User: What surface does this nanobody cover on its target, the NifU N-terminal domain-containing protein of the NIF FeS cluster assembly system from Mycoplasmopsis pullorum?

Target: MHFNPNQAREIIMNNYSYVLKNKTILNQPTTVYSDSCADTLMYEITTQDEHISKIDFNAKGCAIFLASTKILFDLIQNKSFEEALKIIELFQIFVNQQRELNDEELSQISDLWVFYNVKTHLNRVNCALVSANEIKSKLI

Starting nanobody: EVQLVESGGGLVQAGGSLRLSCVASGIDIGTNSNAWYRQPPGNERDWVATIISKLTLYADSVKGRFTVSRDNAKNTLYLQMNSLEPEDTATYYCWDSRNRIWGQGTLVTVSS

The predicted pose of the binder on its target:
Amino acid sequence: MHFNPNQAREIIMNNYSYVLKNKTILNQPTTVYSDSCADTLMYEITTQDEHISKIDFNAKGCAIFLASTKILFDLIQNKSFEEALKIIELFQIFVNQQRELNDEELSQISDLWVFYNVKTHLNRVNCALVSANEIKSKLI
Amino acid sequence: EVQLVESGGGLVQAGGSLRLSCVASGIDIGTNSNAWYRQPPGNERDWVATIISKLTLYADSVKGRFTVSRDNAKNTLYLQMNSLEPEDTATYYCWDSRNRIWGQGTLVTVSS
């Protein structure tokens, strides 16, 4: 699979900028601190019938962390827990380069494809996976 | 009101071509992951193709024959189908991932 690095950077920067410009009101958020990249996530999940109805969040950190959080949360909203967990597991496999994803699996992770090259820097892998790991822990 | 409306289906002979359209209203599809699925008679809905930004992805059974594309100015998703085979006979649906909506479908019948 050939990934366009200019397009990936553009999508990352657009999502990063969105998070910087758009803050939401949180009532009783769960707060997460990353040990490896000094990122902070505050979020609230609304669930109904084992579906993720809504995720609201504010975050501070690097572009990889903010963009991956925004893209992931947009992707898994209105999904069942089973669908969301599948997406997260595929994203973990993809970022860690454990194997290649086929076209259908790449379709399932959607814009998370932009993180195709983060493994060249191990701290970027950790930043890309902060929100995925956190949501996975809450759905299991 | 958010809607996806497919068109362009019909009867075509094997080896022929069709171009399907999916017109979106109430949303801007240019920022979403959009896909085509198909449901053969008496079977479940199968994934056909996806477009994410400019990345295009295809089921193995249609690679090299089908092309997904998007015209953001017309808010329209397309599926160009070439070298059609009788096994391509199905109702074709477009899908928008962000809003989790399906179109109503357009029937494609490929005769031998």

Reply: It covers a largely helical patch that includes the target's acidic Asp103 and Glu104, along with Leu106, Ser107, Ser110 and Trp113. All structures and binding effects here are inferred by computation, not observed. Numbering runs sequentially along each chain, without an antibody scheme. Each trial mutates the working design, the best nanobody so far.

User: Does leucine 55 to valine, in CDR2, do anything to binding?

Reply: Yes, it is predicted to weaken it greatly. Leu55 rests against the target's Phe3, whereas the valine variant has no reliable docked structure. The shorter side chain may not reach its hydrophobic partner.

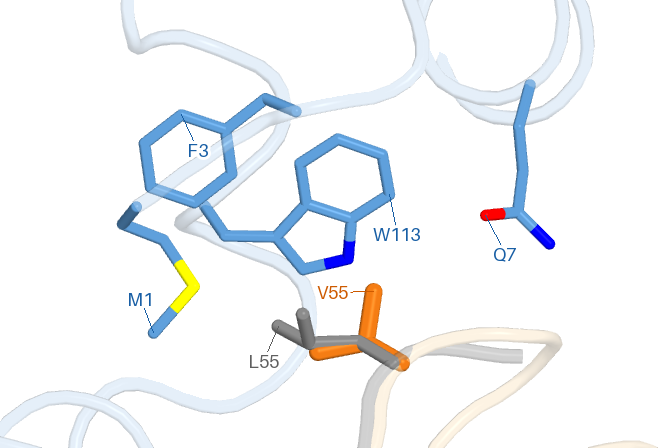
Leucine 55 to valine, overlaid on the earlier pose near target Phe3 and Trp113, with the old side chain gray, the new orange and target residues blue. These views use one predicted model apiece and draw its polar contacts as dashes; a bond that most other predictions lack is treated as absent in the text.

User: Tell me whether isoleucine 52 to leucine, also in CDR2, improves affinity.

Reply: Yes, predicted affinity improves greatly, and this becomes the working design. Ile52 touches the target's Ser110 and Trp113, while leucine keeps only Ser110. Contacts don't explain the gain, though branching farther from the backbone may fit better.

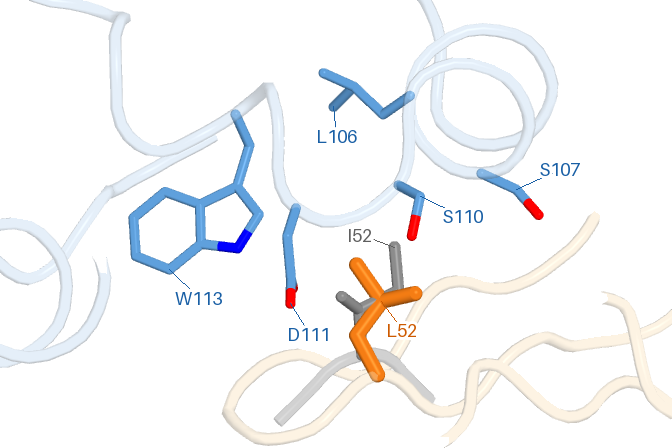
Isoleucine 52 to leucine, beside target Ser110 and Trp113.

User: Quick check on leucine 57 to isoleucine: gain, loss or wash?

Reply: A large predicted loss. Leu57, in CDR2, nestles against the target's Asp103, Leu106 and Ser107, but with isoleucine the model cannot place the binder confidently. The two are isomers, so shape probably matters here.

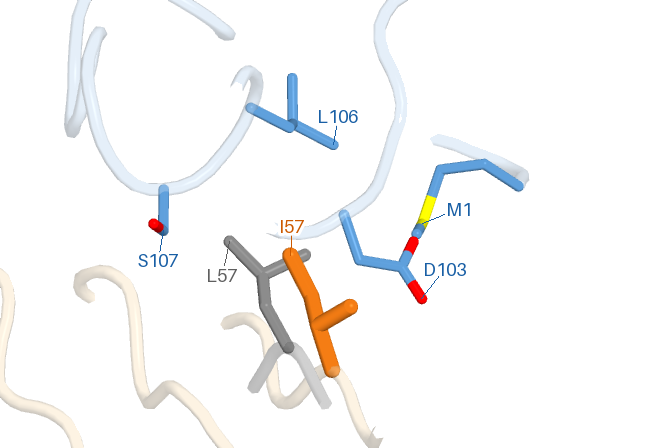
Leucine 57 to isoleucine, beside target Asp103, Leu106 and Ser107.

User: True or false: tyrosine 58 to leucine weakens binding.

Reply: True, in the prediction. This CDR2 position keeps its backbone hydrogen bond to the target's Asp103, and the binder's Ser53 gains one to target Gln7. Those contacts leave the decline unexplained.

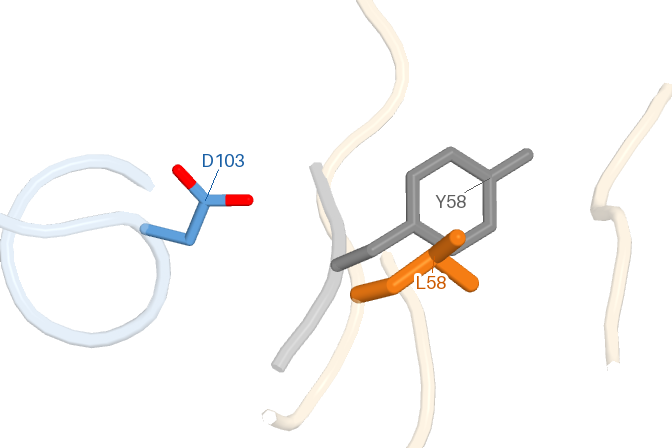
Tyrosine 58 to leucine, near target Asp103.

User: Does leucine 57 to phenylalanine have any effect?

Reply: Yes, modelled binding is far weaker. Leucine's fit against target Asp103, Leu106 and Ser107 gives way to an uncertain placement. The rigid ring may be too bulky.

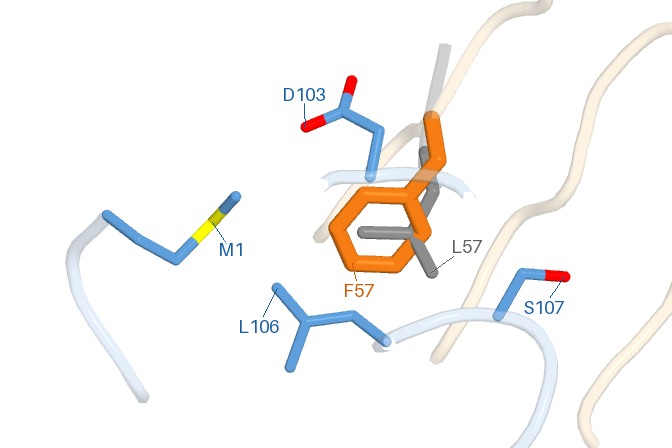
Leucine 57 to phenylalanine, beside target Asp103, Leu106 and Ser107.

User: Would serine 53 to asparagine, in CDR2, improve affinity?

Reply: No, predicted affinity drops sharply. Serine grazes the target's Ile11 and Asp111; asparagine leans on its Gln7 instead, and the binder shifts. The binder's Trp47 gains a hydrogen bond to target Ser107, but its Leu55 loses contact with target Trp113, and its Arg100 loses a hydrogen bond to the target's Asn78 backbone. Asparagine may be too large for this spot.

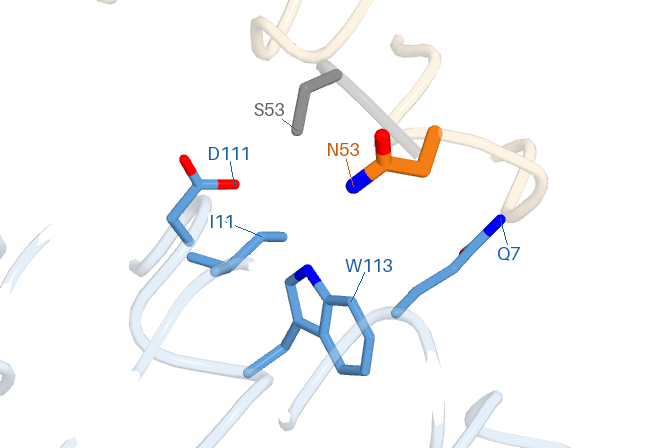
Serine 53 to asparagine, among target Gln7, Ile11 and Asp111.

User: Leucine 52 to phenylalanine: gain, loss or wash?

Reply: A large computed loss. Leucine sits against the target's Ser110, while the phenylalanine variant finds no convincing arrangement. The ring plausibly crowds that helix.

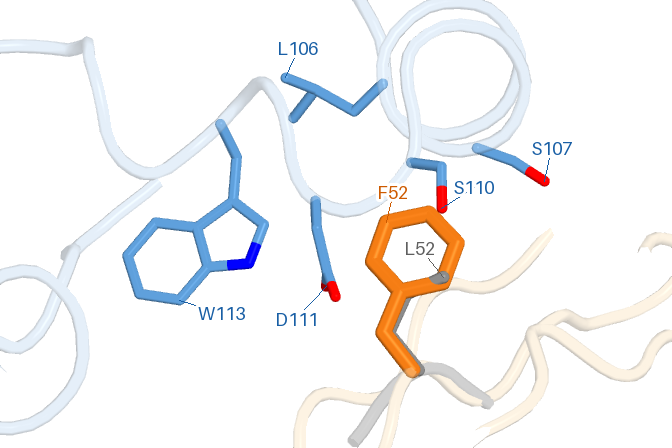
Leucine 52 to phenylalanine, overlaid on the earlier pose near target Ser110 and Trp113.

User: True or false: leucine 57 to lysine makes a weaker binder.

Reply: True, far weaker by prediction. Lysine might seem suited to the target's acidic Asp103, but no dependable complex emerges. Charge apparently cannot replace leucine's nonpolar contact with target Leu106.

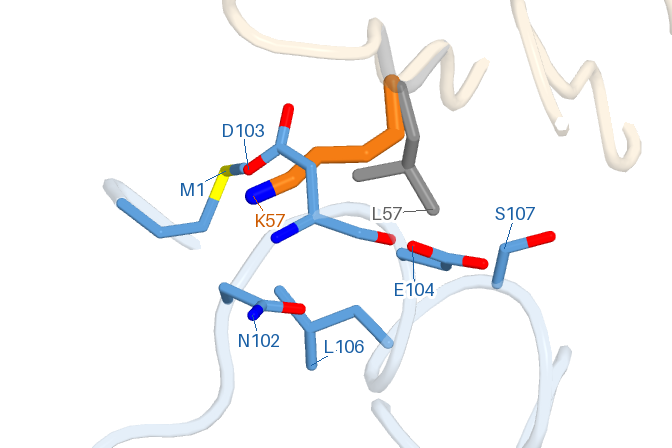
Leucine 57 to lysine, overlaid on the earlier pose near target Asp103, Glu104 and Leu106.

User: Does leucine 57 to serine change binding at all?

Reply: Yes, it is expected to weaken it greatly, and the docking is uncertain. Small, polar serine probably leaves unfilled the space leucine occupies against target Asp103, Leu106 and Ser107.

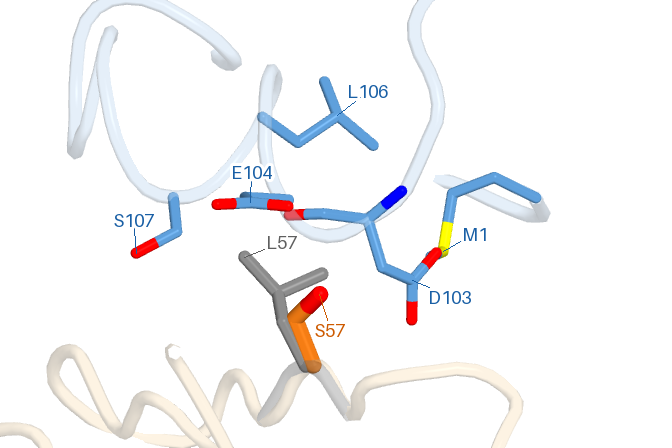
Leucine 57 to serine, overlaid on the earlier pose near target Asp103, Leu106 and Ser107.

User: Tell me whether serine 53 to threonine improves affinity.

Reply: Yes, predicted affinity improves, and the working design takes it on alongside Leu52. Where serine only brushes the target's Ile11 and Asp111, threonine presses against Ile11 and hydrogen bonds to Asp111. Its methyl and hydroxyl seem to suit this pairing of nonpolar and acidic neighbors. The binder's Arg98 also gains a backbone hydrogen bond to target Asn78.

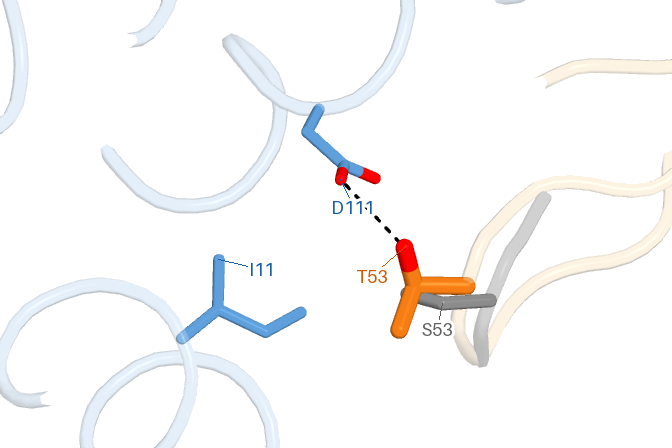
Serine 53 to threonine, beside target Ile11 and Asp111.

User: Quick check on leucine 52 to isoleucine: gain, loss or wash?

Reply: A large predicted loss. Restoring the starting residue, now beside Thr53, trades leucine's contact with target Ser110 for an unreliable placement. That again suggests a preference for leucine's shape.

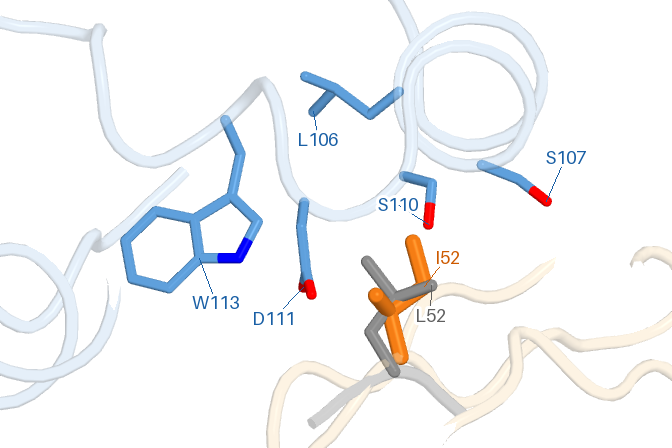
Leucine 52 to isoleucine, beside target Ser110 and Trp113.

User: True or false: tyrosine 58 to lysine weakens binding.

Reply: True, as modelled. The backbone hydrogen bond to the target's Asp103 fades to a glancing contact, and lysine forms no salt bridge in return.

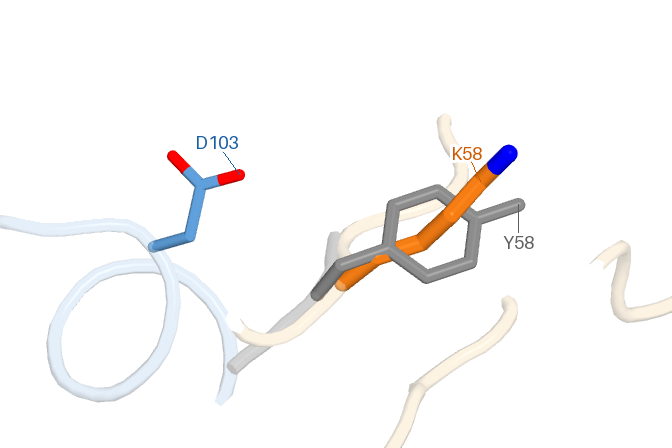
Tyrosine 58 to lysine, near target Asp103.

User: Does tyrosine 58 to valine do anything?

Reply: Yes, it weakens predicted binding. Valine also gives up the bond to target Asp103 and hardly meets that residue. Leucine keeps the bond and still fares worse, however, so losing it cannot be the whole explanation.

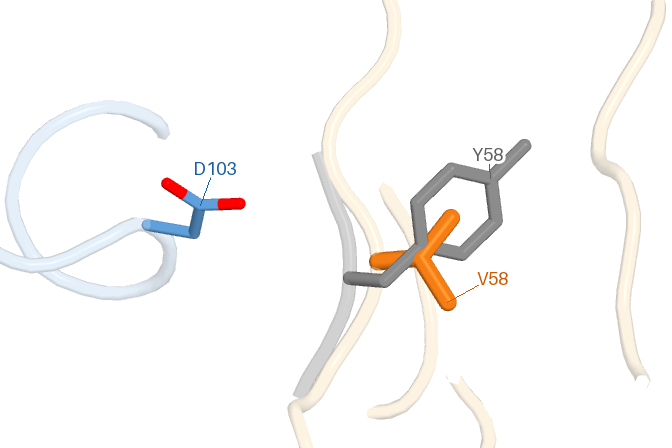
Tyrosine 58 to valine, near target Asp103.

User: With Thr53 present, does leucine 57 to phenylalanine improve affinity?

Reply: No, computed affinity again drops steeply. Leucine's contacts with target Asp103, Leu106 and Ser107 give way to no trustworthy structure, so Thr53 does not appear to make the ring tolerable.

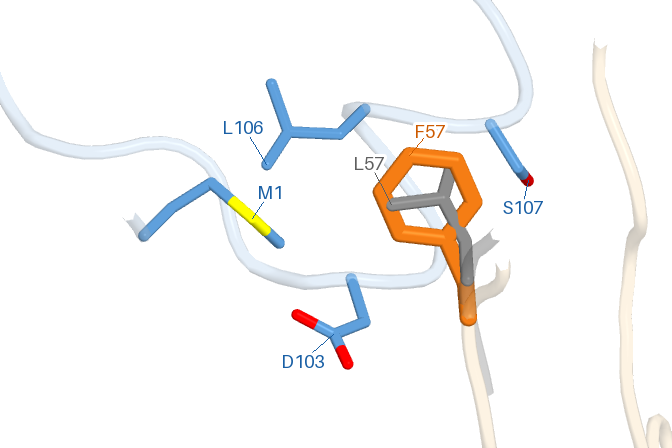
Leucine 57 to phenylalanine in the Thr53 design, beside target Asp103, Leu106 and Ser107.

User: Leucine 57 to arginine: gain, loss or wash?

Reply: A large predicted loss, with no settled binding position. Despite the target's nearby Asp103 and Glu104, a long, charged side chain seems a poor substitute for leucine against target Leu106.

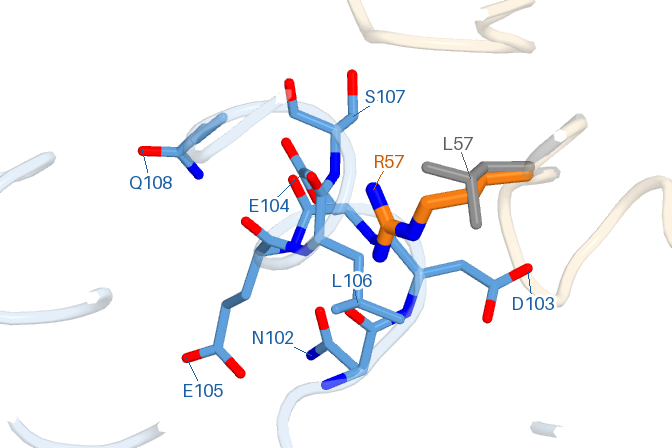
Leucine 57 to arginine, overlaid on the earlier pose near target Asp103, Glu104 and Leu106.

User: True or false: arginine 100 to asparagine, in CDR3, weakens binding.

Reply: False, predicted binding is far stronger, and the mutation joins the working design. Both residues lie against the target's Asn78 and hydrogen bond to its backbone. Arginine also forms a salt bridge with target Glu83, but sits close to the positively charged target Lys79. Neutral asparagine sheds both interactions, so relief from repulsion may outweigh the lost bridge. Elsewhere, the binder's Asn32 gains a hydrogen bond to target Ser110, while its Tyr58 loses the one to target Asp103.

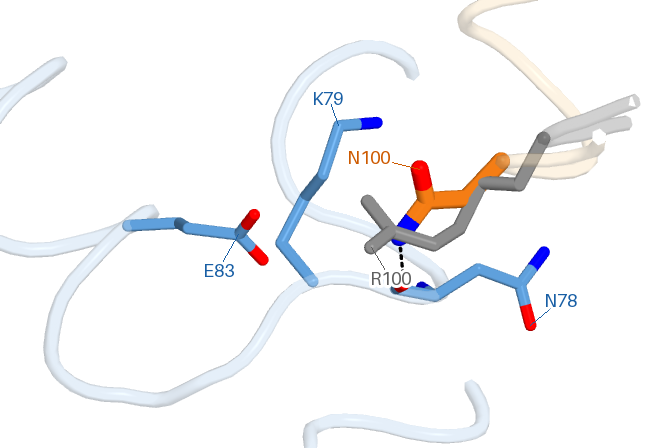
Arginine 100 to asparagine, beside target Asn78, Lys79 and Glu83.

User: Does tyrosine 58 to asparagine affect binding?

Reply: Not really, it is predicted to be neutral, so tyrosine stays. Tyr58 now only skims the target's Asp103, as does asparagine. There may be little left to lose at this position.

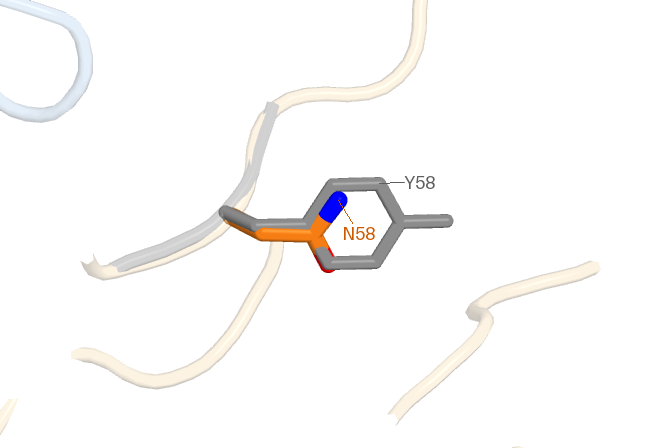
Tyrosine 58 to asparagine, with no target residue close enough to be drawn.

User: Would lysine 54 to methionine, in CDR2, improve affinity?

Reply: No, predicted affinity is about steady, and lysine stays. Both contact the target's Gln7 and Ile11, and methionine adds its Glu10 without evident benefit. A long, flexible chain may matter more here than charge.

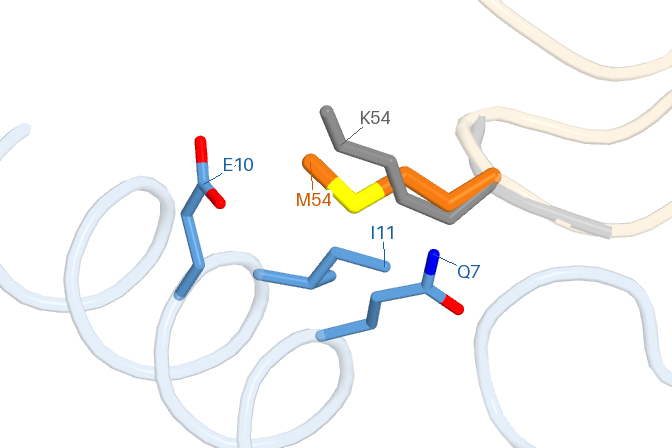
Lysine 54 to methionine, beside target Gln7, Glu10 and Ile11.

User: Which design is best overall, and what does this target want?

Reply: The best combines isoleucine 52 to leucine, serine 53 to threonine and arginine 100 to asparagine. It has a confidently modelled interface and is predicted to bind far better than the start.

Final nanobody: EVQLVESGGGLVQAGGSLRLSCVASGIDIGTNSNAWYRQPPGNERDWVATILTKLTLYADSVKGRFTVSRDNAKNTLYLQMNSLEPEDTATYYCWDSRNNIWGQGTLVTVSS

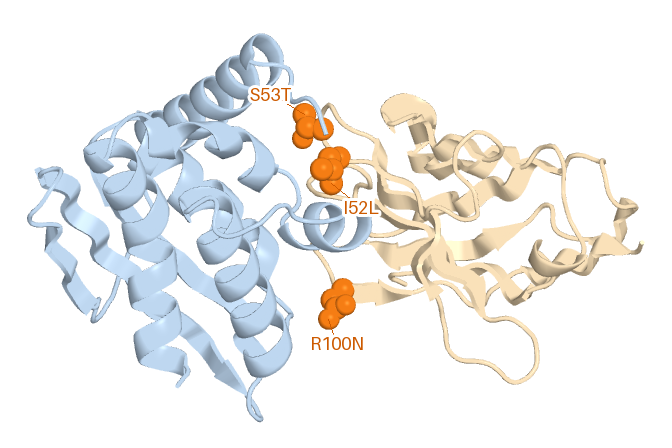
The whole final complex, with the target pale blue, the binder pale orange and side chains differing from the start as orange spheres.

The predictions favor a closely fitted CDR2, with leucine at binder positions 52, 55 and 57 against target Ser110, Trp113 and Leu106, respectively. Position 53 does best with threonine, small enough to meet both target Ile11 and Asp111. In CDR3, position 100 favors neutral asparagine, which holds target Asn78 without bringing positive charge near target Lys79.

The model also shows supporting contacts whose importance is untested: binder Trp47 and Thr50 against target Ser107, and salt bridges from binder Lys63 to target Asp103 and binder Arg98 to target Asp74. Position 54 tolerates methionine, and position 58 tolerates asparagine once Asn100 is present.

The predictions argue against isoleucine or phenylalanine at 52 and 57, valine at 55, asparagine at 53, and leucine, lysine or valine at 58. They also disfavor serine or a positive charge at 57, where leucine's nonpolar shape appears to count for more than matching the target's nearby acids.